Target: Transcriptional regulator with XRE-family HTH domain, from Streptosporangiales (possibly one domain of it), sequence: MDAATRGQTIRRARKRRNLSQAALAGLVGRSESWLSQVERGKRKVDSHEALTRPAEVLRIDIRDLTGDEASDRIGARYAW
Starting binder, an 81-residue minibinder: SLEERRILEEIRRRARELLKNVDPNLDEPIGDVAEDIAEVILKEAVKKYGISALMKLFGVPEEEVLGEIADEVLKVYRELQ

Predicted structure:
């Protein structure tokens, strides 16, 4: 999963939870600037460790954020 | 220092100016707007003061300077509300 797709996933999940960027950034222990960069695909966040807390807060599967090679194939299957 | 205070005040002054040009009806998160404004300010400040002065001002490595400026823009934005 590339940084743009990961960022879009985070932004959509945040909006579904009705959280501001400030609120989510605070809950994950990061700055609002950091979150903006991540959501816009300008900052690479690709370690499992760095994605664990965001996935917990957003209540999504961490695999929605890691985008492993199996996820790419699964994603194409579900696009139908 | 006096020089650092002057640099920071210039950054805040430019943030106020650029924030006045933001469409109040934009449907964008303010963090994204602040990042865009910070990119403009960063280019100007590097040209005027150099990247080393900015790193020293914020106490961060070069790659984090943009984020520090964006945080200042956000502080200014909230002061104007």
């Amino acid at each position: 999963m590339d940084a743009a797709t990961r960022g879009q996933t985070i932004r959509r999940a945040r909006k579904r939870r009705n959280l501001s960027q400030a609120a989510l950034a605070g809950l994950v222990g990061r700055s609002e600037s950091w979150l903006s960069q991540v959501e816009r695909g300008k900052r690479k966040v690709d370690s499992h460790e760095a994605l664990t807390r965001p996935a917990e807060v957003l209540r999504i599967d961490i695999r929605d954020l890691t985008g492993d090679e199996a996820s790419d194939r699964i994603g194409a299957r579900y696009a139908w | 220092s006096l020089e650092e205070r002057r640099i920071l005040e210039e950054i805040r002054r430019r943030a106020r100016e650029l924030l006045k040009n933001v469409d109040p009806n934009l449907d964008e998160p303010i963090g994204d707007v602040a990042e865009d404004i910070a990119e403009v300010i960063l280019k100007e400040a590097v040209k005027k003061y150099g990247i080393s002065a900015l790193m020293k001002l914020f106490g961060v490595p070069e790659e984090e300077v943009l984020g520090e400026i964006a945080d200042e823009v956000l502080k200014v934005y909230r002061e104007l509300q």

The structures here are computed, and each change in binding is a structure prediction model's estimate of how well that variant's interface holds up, not a measurement.

### Variant 1: position 29

Q: P29 sits in the binder's loop just before helix 2 and packs on target Q21. What might the edit P to E at position 29 do?

A: It is predicted to be advantageous, so E29 joins the parent sequence. E29 still packs on target Q21 and adds salt bridges with target R11, R14 and K15. Nearby, binder D32 gains a salt bridge with target R40, while G31 loses a backbone H-bond to target S36. The likely reason is charge: an acid now faces a basic patch.

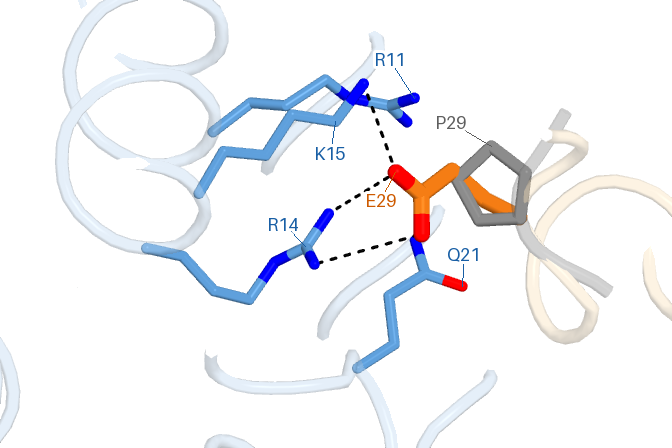
P to E at position 29, with the old side chain gray, the new one orange and target R11, R14, K15 and Q21 blue. These views use one predicted model apiece and draw its polar contacts as dashes; the text follows the consensus of the predictions, so the two can differ.

### Variant 2: positions 32 and 78

Q: In helix 2, D32 forms salt bridges with target R11 and R40, H-bonds to Q21 and S36, and packs on R40. In helix 4, R78 forms a salt bridge with target E32. What follows from D to T at position 32 together with R to K at position 78?

A: The pair is predicted to impair binding severely, and the parent sequence stands. The model gives no trustworthy placement for either new residue. T has no charge to offer the two arginines, which may matter most, since K keeps the positive charge of R; the two edits are not separated, though.

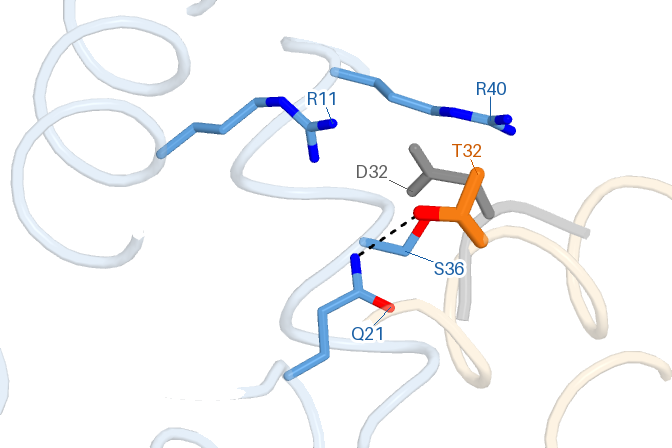
D to T at position 32, near target R11, Q21, S36 and R40.

### Variant 3: position 74

Q: L74, in helix 4, packs on target E32. What happens with L to G at position 74?

A: This variant underperforms in silico, clearly though not drastically, and is set aside. G74 makes no lasting contact with the target. The probable cause is size: G has no side chain with which to cover E32.

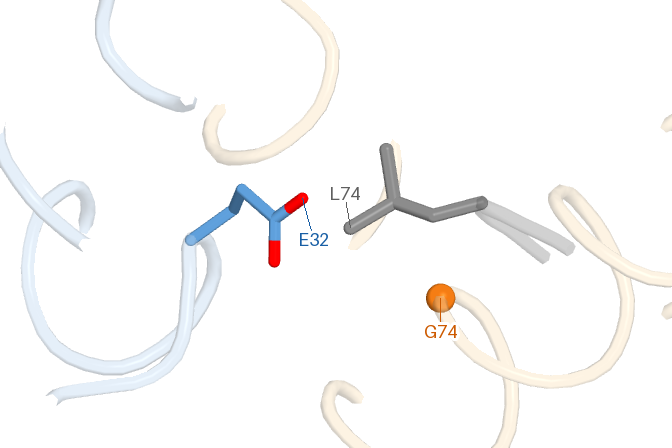
L to G at position 74, near target E32.

### Variant 4: positions 32 and 66

Q: D32 again holds target R11, R40, Q21 and S36, while L66, in helix 4, has no steady target contact. How does the interface take D to Q at position 32 with L to Q at position 66?

A: Badly: the variant is predicted to be strongly damaging, and the parent sequence is kept. Neither new side chain can be placed with confidence. Q is polar but uncharged, so it cannot replace D32's salt bridges. That is a plausible reason, although L66 changes too.

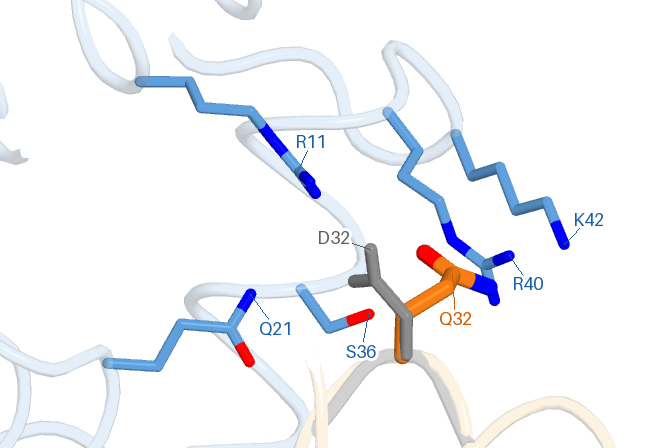
D to Q at position 32, with the variant laid onto the earlier pose, near target R11, Q21, S36, R40 and K42.

### Variant 5: positions 31, 39 and 71

Q: In helix 2, G31 makes a backbone H-bond to target Q21, and E39 a salt bridge with target K42. In helix 4, D71 only brushes target S31 and S33. What might G to W at position 31, E to W at position 39 and D to T at position 71 do together?

A: Binding is expected to be hurt severely, and none of the three edits is retained. No reliable pose emerges for them. Two large aromatic residues, one of them replacing the smallest residue there is, may simply crowd the interface, but the trial cannot say which edit does the harm.

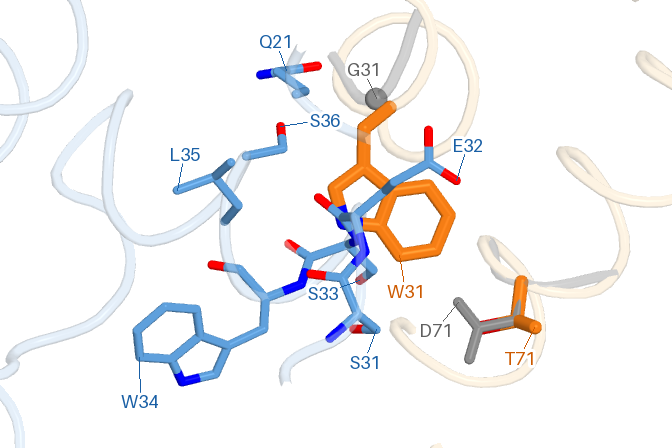
G to W at position 31 and D to T at position 71, with the variant laid onto the earlier pose, near target Q21, S31, E32, S33, W34, L35 and S36.

### Variant 6: positions 35, 64 and 70

Q: E35, in helix 2, H-bonds to and packs on target S33 and Q37. In helix 4, E64 forms a salt bridge with target R43, and A70 lies at the edge of contact with target S33. Can E to L at position 35, E to D at position 64 and A to L at position 70 be absorbed?

A: Not according to the model, which predicts a large loss; the parent sequence does not change. The new contacts cannot be read with confidence. One candidate is L35, a nonpolar side chain that cannot H-bond to S33 or Q37, but the three edits remain entangled.

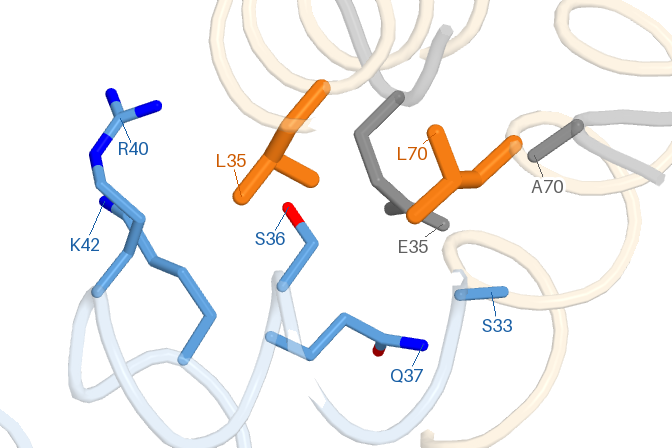
E to L at position 35 and A to L at position 70, near target S33, S36, Q37, R40 and K42.

### Variant 7: positions 30, 32 and 36

Q: Three neighbors in helix 2 change: I to V at position 30, D to Q at position 32 and D to T at position 36. I30 lightly touches target Q21 and E32, D32 holds R11, R40, Q21 and S36, and D36 forms a salt bridge with R40. What is the combined effect?

A: The variant is predicted to be heavily damaging and goes no further. Its new residues have no dependable placement. Two acids facing target arginines are gone, so lost charge pairing is a reasonable suspect.

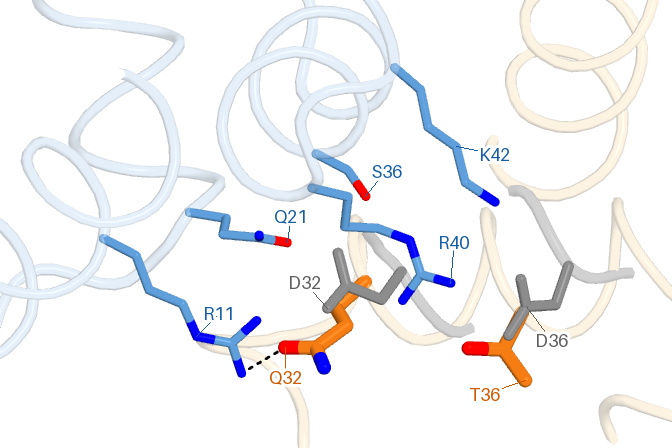
D to Q at position 32 and D to T at position 36, near target R11, Q21, S36, R40 and K42.

### Variant 8: positions 5, 46 and 71

Q: R5 in helix 1 and V46 in helix 2 have no steady target contact, and D71 in helix 4 only grazes target S31 and S33. What do R to K at position 5, V to K at position 46 and D to E at position 71 bring?

A: Together they are expected to help, and all three enter the parent sequence. K5 and K46 still touch nothing steadily, whereas E71 H-bonds to target S31. E29 stops packing on target Q21. E is longer than D with the same charge, which may let it reach S31, but the gain is not traced to any single edit.

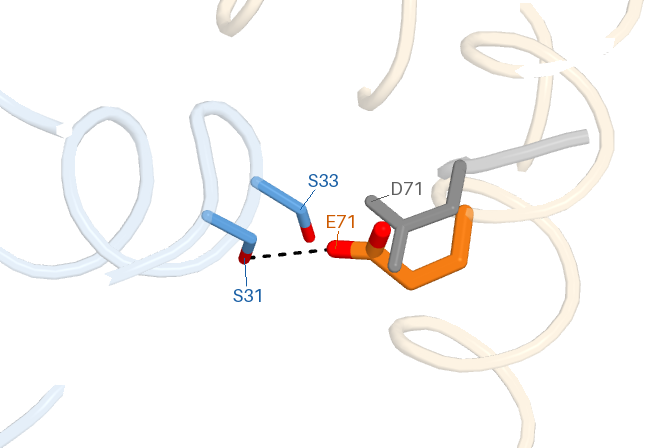
D to E at position 71, near target S31 and S33.

### Variant 9: positions 27 and 70

Q: D27, in the loop before helix 2, makes no steady target contact, and A70 lies only at the fringe of target S33. Are D to P at position 27 and A to S at position 70 harmless?

A: The model says otherwise: binding is predicted to be strongly impaired, and both edits are dropped. Yet P27 and S70 touch the target no more and no less than before, and E29 even packs on target Q21 again. The contacts do not explain the loss.

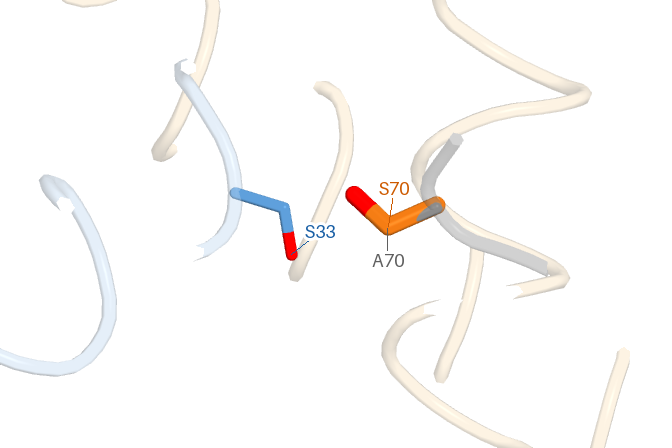
A to S at position 70, near target S33.

### Variant 10: position 35

Q: E35 H-bonds to and packs on target S33 and Q37. What does E to Y at position 35 do on its own?

A: It is predicted to be severely damaging, and E35 remains. Y35 has no trustworthy pose. Y is polar at its tip, but it is a bulky, uncharged aromatic, and that size may not suit the space E35 fills.

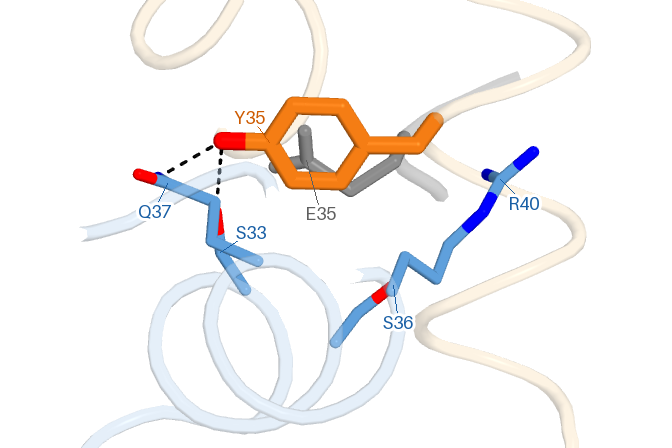
E to Y at position 35, near target S33, S36, Q37 and R40.

### Variant 11: positions 28 and 68

Q: E28, in the loop before helix 2, packs on target S20 and shares a backbone-to-backbone H-bond with target Q21. E68, in helix 4, has no steady target contact. How do E to F at position 28 and E to G at position 68 fare together?

A: They underperform in silico, and the parent sequence keeps both E residues. F28 and G68 make no steady contact. E29 loses its salt bridge with target R11 but packs on Q21, and E71 H-bonds to the backbone of S33. With gains and losses mixed, the contacts do not settle the cause.

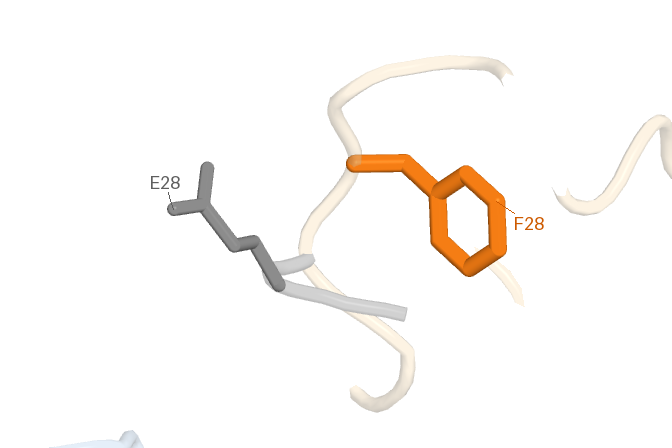
E to F at position 28, with the old binder laid onto the new pose and no target residue close enough to be drawn.

### Variant 12: positions 32 and 35

Q: D32 bridges target R11 and R40, and E35 H-bonds to target S33 and Q37. What becomes of them with D to H at position 32 and E to N at position 35?

A: A large loss is predicted, and neither edit is adopted. The model cannot place H32 or N35 reliably. H lacks the negative charge that D offers the arginines, and N is shorter than E; either could contribute.

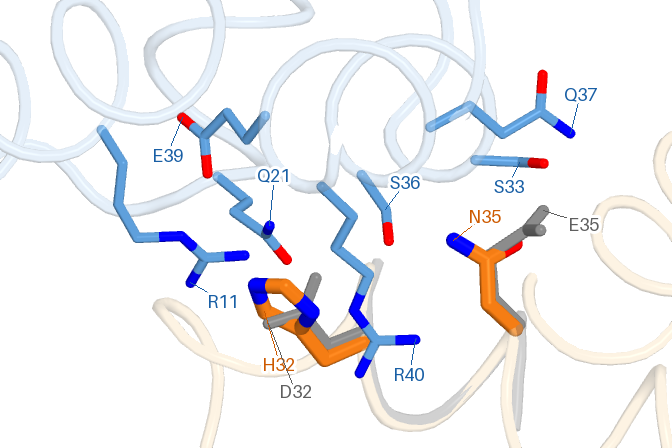
D to H at position 32 and E to N at position 35, with the variant laid onto the earlier pose, near target R11, Q21, S33, S36, Q37, E39 and R40.

### Variant 13: positions 68 and 70

Q: E68 touches nothing steadily, and A70 barely reaches target S33. What is the result of E to G at position 68 with A to S at position 70?

A: The variant is predicted to be damaging, though not among the worst, and the parent sequence holds. Contacts at the two edited positions do not change. E28 loses its backbone H-bond with target Q21 and E29 its salt bridge with R11, while E71 gains an H-bond to the backbone of S33. This mixture gives no clear reason.

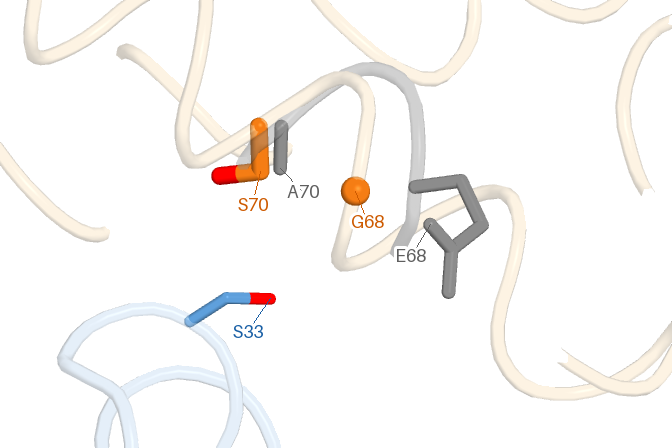
E to G at position 68 and A to S at position 70, near target S33.

### Variant 14: positions 29, 36 and 67

Q: E29 forms salt bridges with target R11, R14 and K15, D36 forms one with target R40, and G67, in helix 4, skims S33 and Q37. What if E becomes R at position 29, D becomes N at position 36 and G becomes D at position 67?

A: Binding is expected to suffer greatly, so the parent sequence carries on. No new contact can be trusted. R29 would set a positive charge against a basic patch, a likely source of repulsion, though the other edits may share the blame.

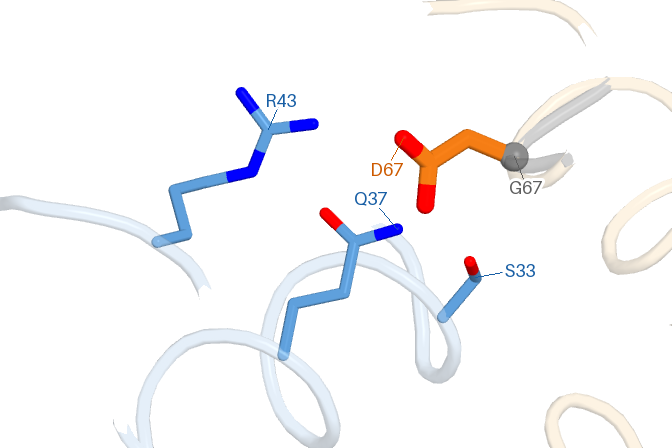
G to D at position 67, with the variant laid onto the earlier pose, near target S33, Q37 and R43.

### Variant 15: positions 64, 74 and 78

Q: In helix 4, E64 pairs with target R43, while L74 packs on target E32 and R78 forms a salt bridge with it. Can E to A at position 64, L to M at position 74 and R to M at position 78 stand in?

A: The prediction is strongly damaging, and all three are discarded. Their poses are unreliable. Neither A64 nor M78 has a charge, so both salt bridges become impossible, which may account for much of the loss.

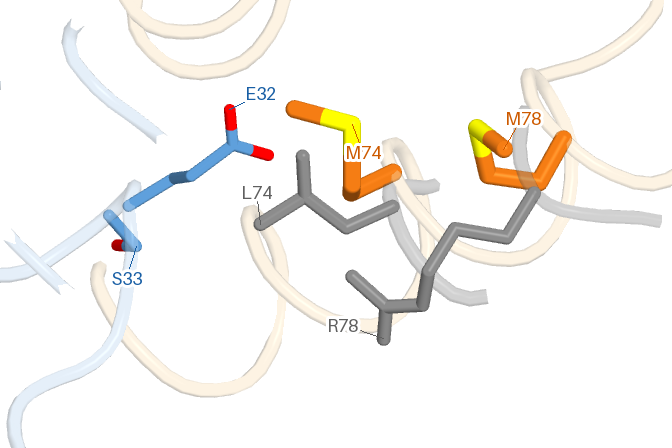
L to M at position 74 and R to M at position 78, near target E32 and S33.

### Variant 16: position 30

Q: I30, at the start of helix 2, makes a backbone H-bond to target Q21 and packs on target E32. Does I to V at position 30, a small trim, matter?

A: It is predicted to impair binding, and I30 stays. V30 only skims Q21 and E32, and the backbone H-bond is gone. V is smaller than I, which may leave E32 less well covered.

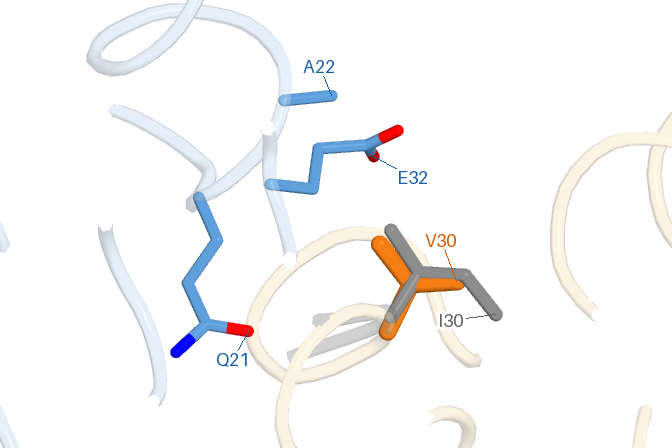
I to V at position 30, near target Q21, A22 and E32.

### Variant 17: position 40

Q: V40, in helix 2, has no steady target contact. What does V to K at position 40 change?

A: Almost nothing: the edit is predicted to be tolerated, with binding about level, and is not carried forward. K40 makes no steady contact either, which fits a position away from the interface.

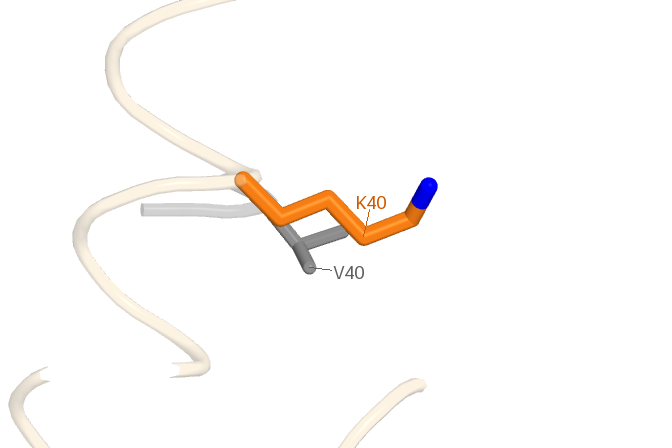
V to K at position 40, with no target residue close enough to be drawn.

### Variant 18: position 14

Q: The binder's own R14, in helix 1, does not steadily touch the target. Is R to K at position 14 noticed?

A: Hardly. The model rates it about equal to the parent sequence, which stays as it is. K14 keeps the positive charge and, like R14, has no steady target contact.

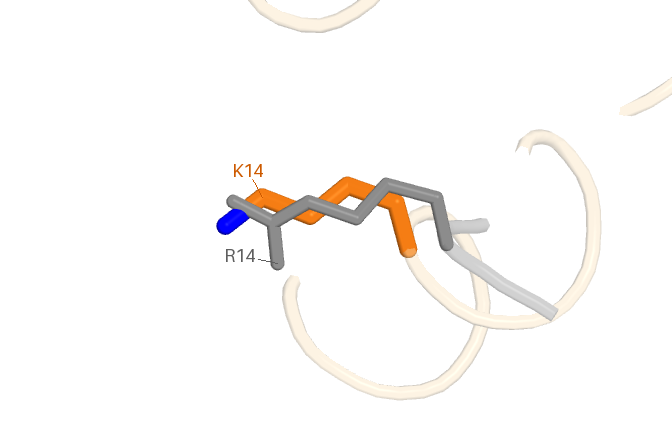
R to K at binder position 14, with no target residue close enough to be drawn.

### Variant 19: positions 28 and 40

Q: E28 packs on target S20 and shares a backbone H-bond with target Q21; V40 touches nothing steadily. What happens when E to F at position 28 is paired with V to K at position 40?

A: The pair outperforms the parent sequence in silico by a wide margin, and both edits are adopted. F28 and K40 make no steady contact. E29 loses its bridge to target R11 but packs on Q21, G31 regains its backbone H-bond to S36, and E71 packs on S31. V to K alone was neutral, so F28 or the pairing probably matters, but similar contact shifts accompanied a loss when F28 came with G68. The contacts do not explain the gain.

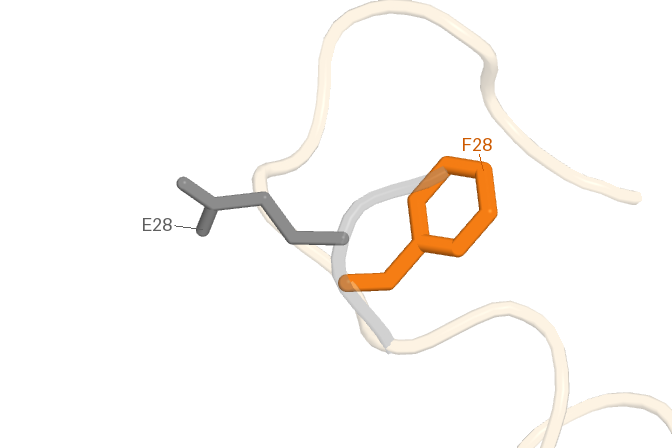
E to F at position 28, with the old binder laid onto the new pose and no target residue close enough to be drawn.

### The best design

This last variant is the overall best, predicted to be far better than the starting binder: SLEEKRILEEIRRRARELLKNVDPNLDFEIGDVAEDIAEKILKEAKKKYGISALMKLFGVPEEEVLGEIAEEVLKVYRELQ

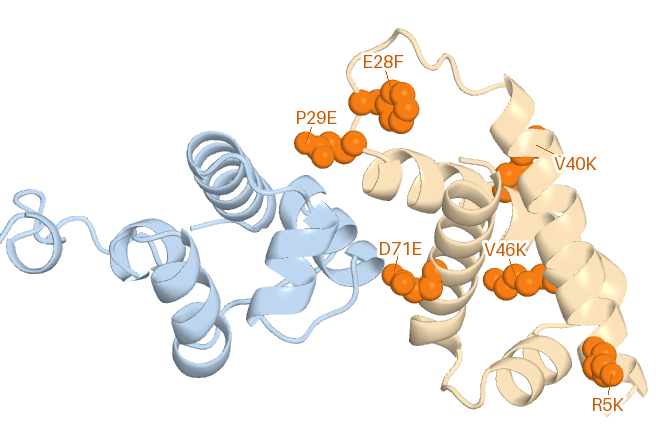
The whole final complex, target pale blue and binder pale orange, with side chains that differ from the start as orange spheres.

### What this target wants from a binder

Q: Which positions carry the interface, and what does each need?

A: The predictions favor acids facing the target's basic residues. E29 answers R14 and K15, D32 answers R11, D36 answers R40, E39 answers K42 and E64 answers R43. Every variant that replaces D32 is predicted to be strongly damaging, but always alongside another edit. E35 is better supported: Y alone is heavily damaging there, so an acid that can H-bond to S33 and Q37 looks preferable.

Around target E32, the model favors a positive R78 and well-fitting nonpolar side chains at I30 and L74; trimming either of those two alone is predicted to hurt. A small G31 and an E at 71 also look favorable, though neither was tested alone.

Q: What should be avoided?

A: The predictions advise against uncharged residues where acids meet arginine or lysine, positive charge at position 29, and bulky aromatics in helix 2. Positions without target contact are not automatically free: K is tolerated at 14 and 40, but edits at 27, 68 and 70 appear only in losing combinations. F at 28 looks promising beside K40, yet its effect alone remains unknown.